Designing a minibinder for a DUF4364 domain-containing protein

The binder covered a target surface made of two helical stretches and the strands and loops between them. This patch offered a mixture of charged side chains, small polar ones, tryptophans and backbone groups available for hydrogen bonding. The target was a DUF4364 domain-containing protein from Acidobacteriota, possibly a single domain of it.

Target sequence: MDVYRKILVKLYEVTGGKQSNTVDFIDLVKGEGFYPSYDDILKQLTESAWITETSKQDSVQITHWGVKEAKKALAGGGVNSRELERNANRLKSEIKEFLVMTEEFVADLSEEKFKEVDKKLAVVKKAIDKLKPNF

Starting minibinder, 92 residues: EEEEEEEETEEEEKRRRKRRRKRLKKLAKEFKKLIKKFEKKSSGSKSDELVEAFRDEIERIEENFGTSNYPRLEKQLIRLRKLFYKEKKELD

However believable they seem, all the structures and binding effects here were predicted, not measured. In each round a script mutated the parent, the best binder so far. The starting design had no reliable placement on the target.

Round 1. Ala53 to Glu, in the binder's second helix, ranked lower than the parent. A methyl group became a longer, negatively charged side chain, but neither design docked convincingly, so contacts could not explain the difference.

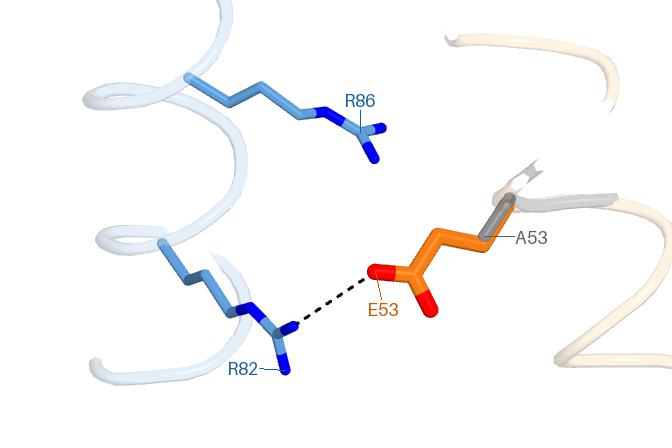
Ala53 to Glu near target Arg82 and Arg86, with the old binder overlaid on the new pose; old side chains are gray, new ones orange and target residues blue. Throughout, dashed lines are the polar contacts of just the one model drawn; a bond that most other predictions lack is treated as absent in the text.

Round 2. Ala53 to Gly also underperformed in silico. Again there was no dependable pose. Glycine removes the methyl group and tends to destabilize helices, so alanine may have offered a useful balance of small size and helical preference. Ala53 stayed.

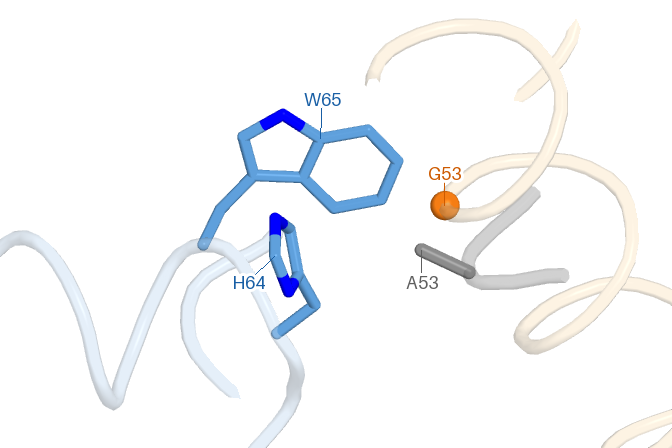
Ala53 to Gly, with target His64 and Trp65.

Round 3. Arg79 to Gln, in the third helix, made the binder more likely to bind, by the model. A credible pose appeared, with Gln79 resting against target Glu47 and Ser48. The shorter, neutral side chain perhaps fitted this helix end more easily. This variant became the parent.

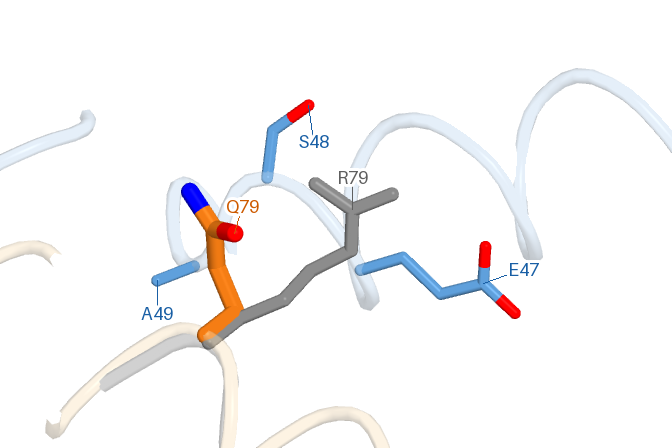
Arg79 to Gln beside target Glu47, Ser48 and Ala49, with the old binder overlaid on the new pose.

Round 4. Leu83 to Phe in the third helix, with Asp92 to Glu at the binder's tail, ranked lower. Leu83 had packed against target Trp65, while Asp92 had no lasting partner. The pose became uncertain. A rigid, wholly nonpolar ring may have fitted poorly, but neither mutation was tested alone.

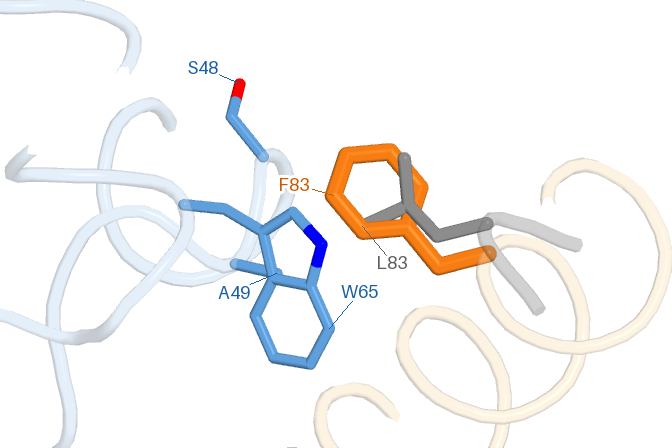
Leu83 to Phe, with target Ser48, Ala49 and Trp65.

Round 5. With Ile61 to Val in the second helix, the design outperformed its parent in silico. Ile61 had made no consistent target contact, and Val61 only grazed target Thr52. Elsewhere, binder Arg72 gained packing against target Lys43, and binder Leu80 against target Ala49. Trimming one carbon may have let the helices settle differently. Val61 was carried forward.

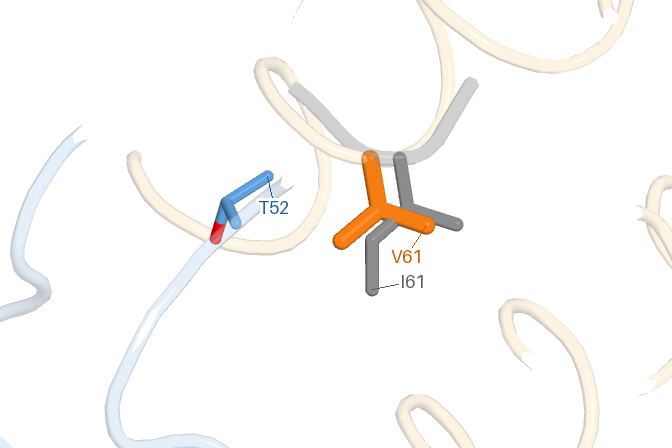
Ile61 to Val, with target Thr52.

Round 6. Arg60 to Tyr in the second helix and Glu87 to Phe in the third together ranked far lower. Arg60 had hydrogen-bonded to target Gln19, and Glu87 to target Trp65. With aromatic rings replacing both flexible, charged side chains, the model could no longer place the binder reliably. Either substitution could have been responsible.

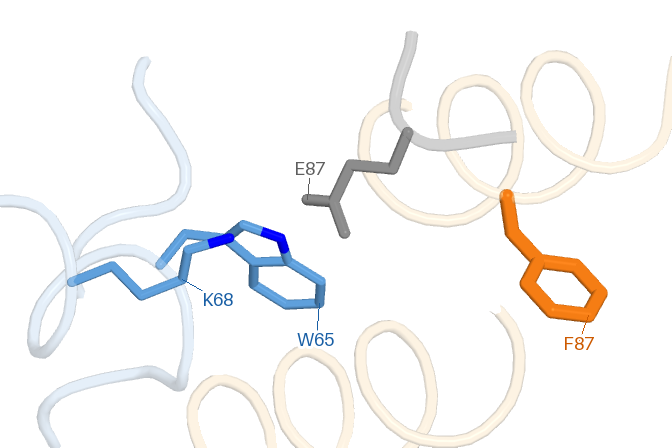
Glu87 to Phe, overlaid on the parent's pose, with target Trp65 and Lys68.

Round 7. Gln79 to Arg, restoring the original third-helix residue, left the binder much less likely to bind, by the model. Glutamine had packed against target Glu47, Ser48 and Ala49; arginine kept only Glu47, adding a hydrogen bond to its backbone. Binder Arg72 also lost its packing on target Leu42, Lys43 and Thr46. Gains by binder Glu49 and Arg60 evidently did not compensate, suggesting that the longer side chain disturbed the wider fit.

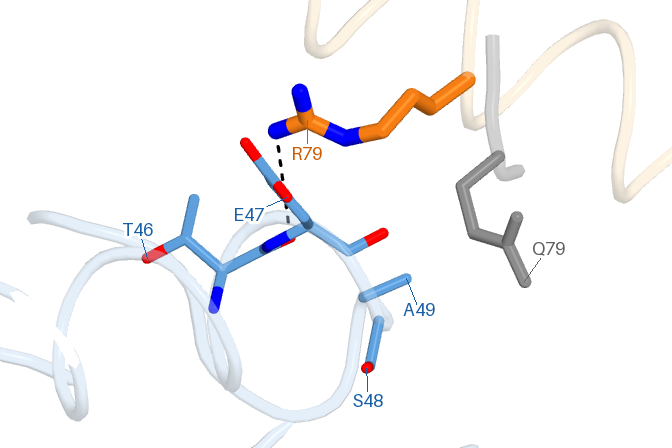
Gln79 to Arg, with target Thr46, Glu47, Ser48 and Ala49.

Round 8. Arg60 to Glu, in the second helix, underperformed badly in silico. The parent's hydrogen bond to target Gln19 gave way to an unresolved pose. Glutamate is shorter, reverses the charge and cannot donate hydrogen bonds as arginine does, and any of these differences might have mattered.

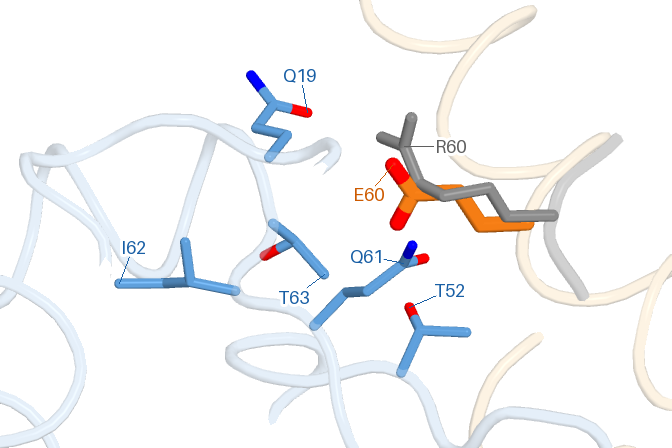
Arg60 to Glu, overlaid on the parent's pose, with target Gln19, Thr52, Gln61, Ile62 and Thr63.

Round 9. Phe54 to Met and Arg60 to Lys, both in the second helix, ranked higher. Methionine preserved the packing on target Trp65. Lysine, still long and positive, hydrogen-bonded to the backbone of target Gln19 and to Gln61, and lay against Thr52. Binder Glu87 gained a salt bridge with target Lys68, although binder Gln76 lost contact with target Ala49. The credit could not be divided, and both mutations entered the parent.

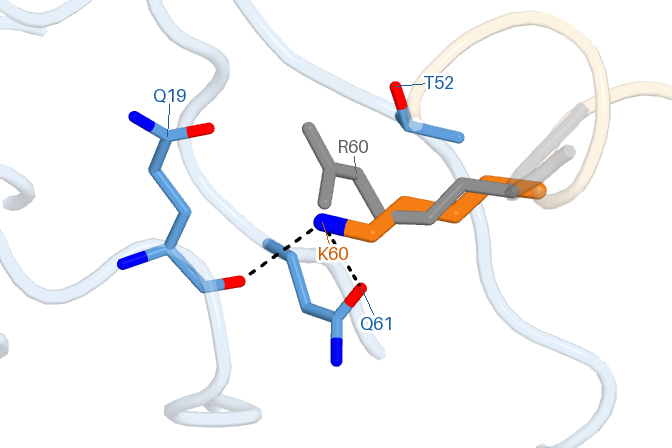
Arg60 to Lys, with target Gln19, Thr52 and Gln61.

Round 10. Ser68 to Arg in a binder loop, with Leu83 to Tyr in the third helix, outperformed the parent in silico. Serine had had no regular partner, whereas arginine hydrogen-bonded to the backbone of target Thr54, Ser55 and Lys56. Tyrosine kept leucine's packing on target Trp65, added Ala49, and hydrogen-bonded to Trp50 and the Ser48 backbone. Its hydroxyl, absent from the phenylalanine of round 4, may have helped, though neither mutation was isolated.  Binder Gln76 regained target Ala49, while binder Glu57, Lys60 and Asn64 lost contacts with target Thr52, Gln19 and Thr54, respectively. Both mutations were kept.

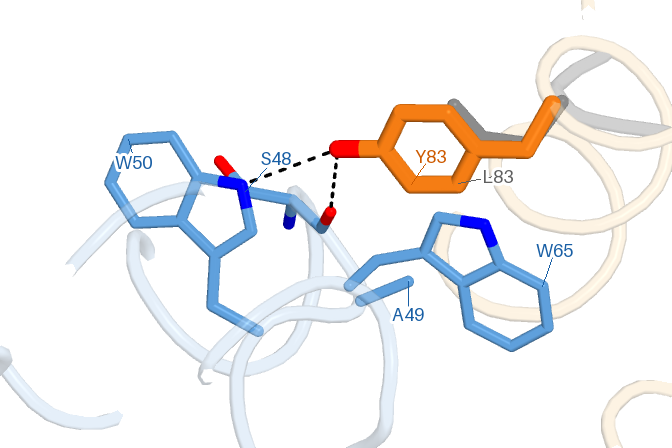
Leu83 to Tyr, with target Ser48, Ala49, Trp50 and Trp65.

Round 11. Pro71 to Ala and Lys75 to Ala, in the third helix, left the ranking essentially unchanged. Position 71 stayed clear of the target. Ala75 still touched target Glu47 while removing a positive charge near target Lys43, and binder Arg68 gained a salt bridge with target Glu53. These apparent benefits brought no clear advantage, so the parent stood.

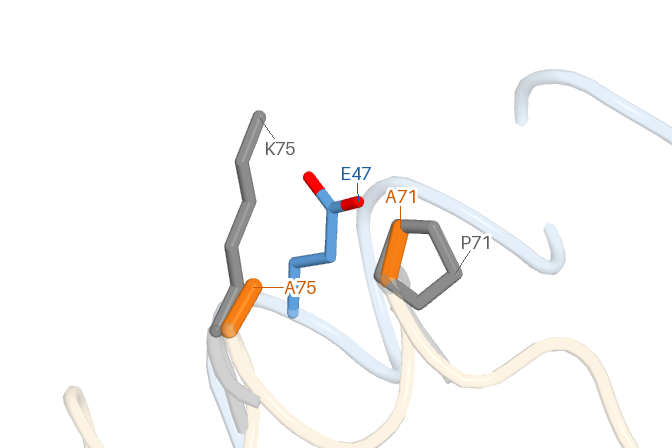
Lys75 to Ala and Pro71 to Ala, with target Glu47.

Round 12. Asn64 to Val in the second helix, with Asp92 to Asn at the tail, ranked much lower, and no trustworthy pose remained. Asn64 had hydrogen-bonded to the backbone of target Glu53, which valine's side chain cannot do. Asp92 had had no stable contact, making position 64 the likelier cause.

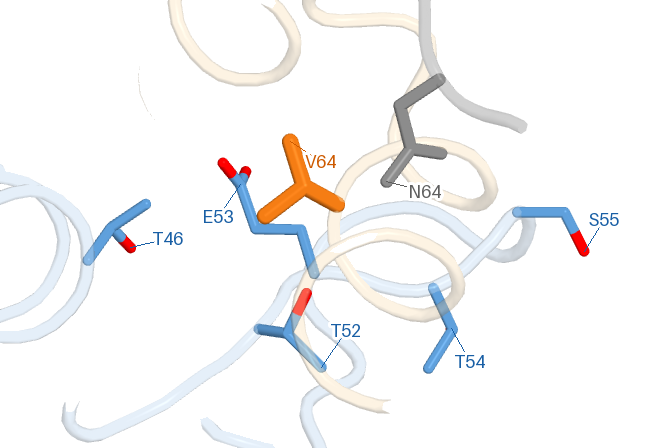
Asn64 to Val, overlaid on the parent's pose, with target Thr46 and Thr52 through Ser55.

Round 13. Glu59 to Ser and Asn64 to Val, both in the second helix, were together far less likely to bind, by the model. Docking was again uncertain. Glu59 had not engaged the target, so suspicion fell once more on the missing asparagine.

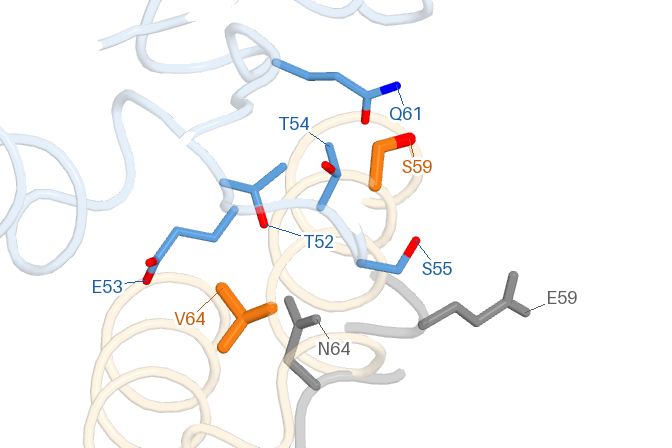
Asn64 to Val and Glu59 to Ser, overlaid on the parent's pose, with target Thr52 through Ser55 and Gln61.

Round 14. Lys46 to Asp in the second helix, with Gly66 to Asp in the following loop, underperformed severely in silico. Neither original residue had consistently touched the target, so contacts did not explain why the pose became unreliable. Aspartate may have weakened the helix or strained a turn that needed glycine.

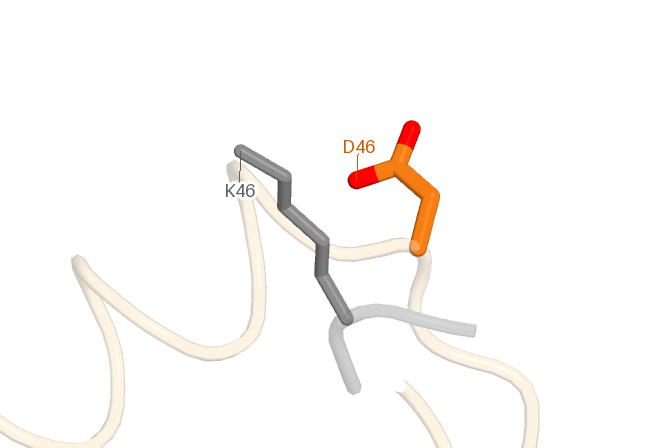
Lys46 to Asp, overlaid on the parent's pose, with no target residue close enough to draw.

Round 15. Asn64 to Val alone ranked far below the parent and gave no convincing pose. This second-helix mutation was therefore enough to account for rounds 12 and 13. Losing the hydrogen bond to the target Glu53 backbone was a plausible reason, as was valine's branched shape.

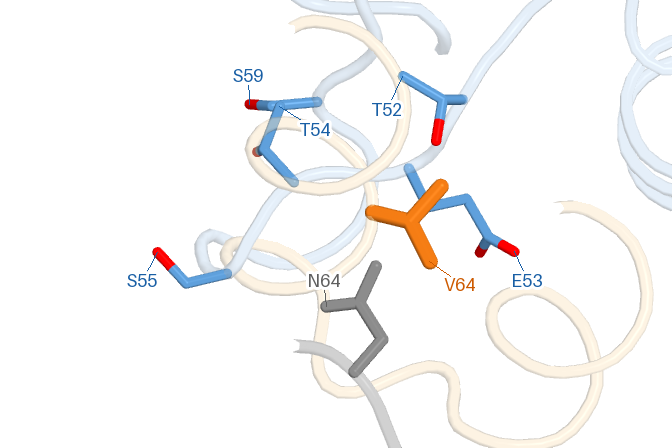
Asn64 to Val, overlaid on the parent's pose, with target Thr52 through Ser55 and Ser59.

Round 16. Glu49 to Ile in the second helix and Gln79 to Leu in the third made binding much less likely, by the model. Glu49 had only brushed target His64, while Gln79 had sat against target Ser48 and Ala49. The binder lost its defined placement. Greasy side chains may have suited these partly polar surroundings poorly, but their effects were not separated.

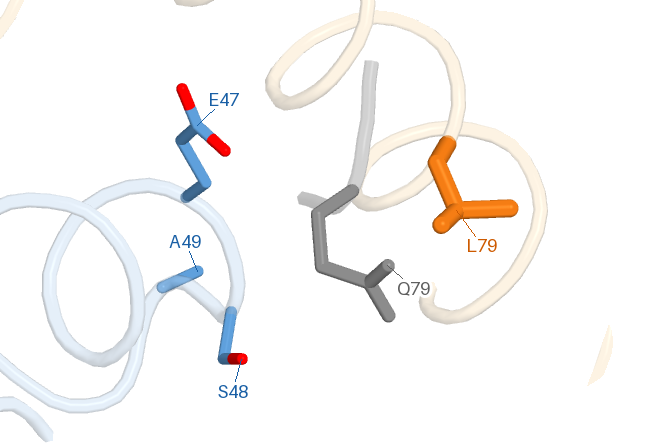
Gln79 to Leu, overlaid on the parent's pose, with target Glu47, Ser48 and Ala49.

Round 17. Lys60 to Gln, in the second helix, ranked far lower. Lysine had packed on target Thr52 and hydrogen-bonded to Gln61; the variant had no secure pose. Since glutamine can also donate hydrogen bonds, the position seemed to need the reach or positive charge shared by lysine and arginine.

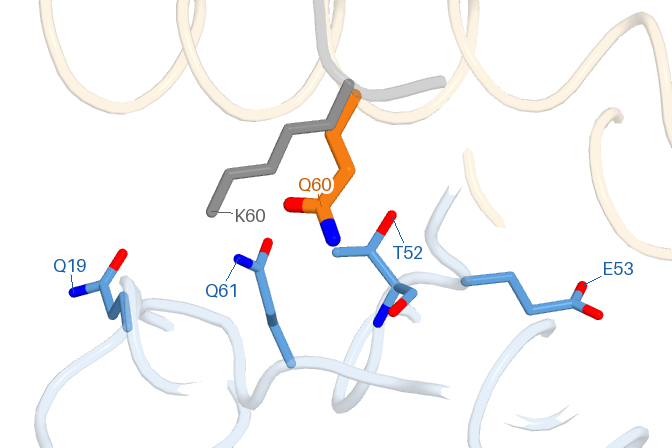
Lys60 to Gln, overlaid on the parent's pose, with target Gln19, Thr52, Glu53 and Gln61.

The best design was that of round 10, carrying Phe54 to Met, Arg60 to Lys, Ile61 to Val, Ser68 to Arg, Arg79 to Gln and Leu83 to Tyr. It ranked far above the start and had a confidently predicted interface.

Final sequence: EEEEEEEETEEEEKRRRKRRRKRLKKLAKEFKKLIKKFEKKSSGSKSDELVEAMRDEIEKVEENFGTRNYPRLEKQLIQLRKYFYKEKKELD

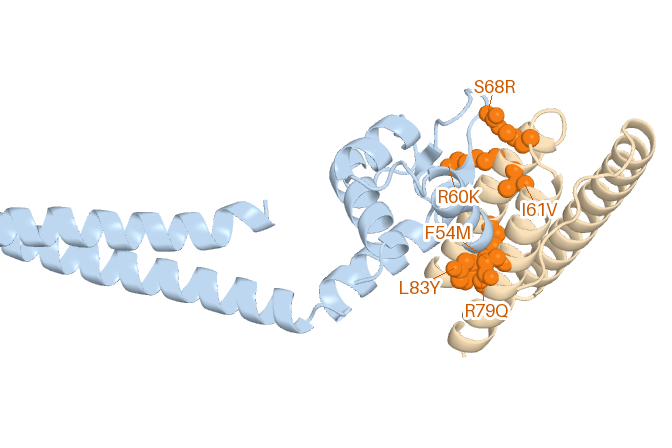
The final complex, with the target pale blue, the binder pale orange and side chains that differ from the start as orange spheres.

The predictions favored close packing around target Trp65 and Ala49, bordered by polar contacts. Binder Ala53, Met54, Glu57, Leu80 and Tyr83 surrounded the tryptophan, with Tyr83 also offering hydrogen bonds and acidic Glu87 bonding to both target Trp65 and Lys68. Binder Arg72 and Gln76 covered target Thr46, and Arg72 paired with target Glu53.

The clearest predicted preferences on the binder were a long, positive side chain at 60, asparagine at 64 to meet the target backbone, neutral glutamine at 79 and the smaller valine at 61. Arg68, Tyr83 and Met54 were favored only as members of pairs. The predictions argued against glutamate or glutamine at 60, valine at 64, arginine at 79 and, from less certain poses, glutamate or glycine at 53. They also discouraged paired swaps of polar interface residues for hydrophobic ones, and placing aspartate at both 46 and 66.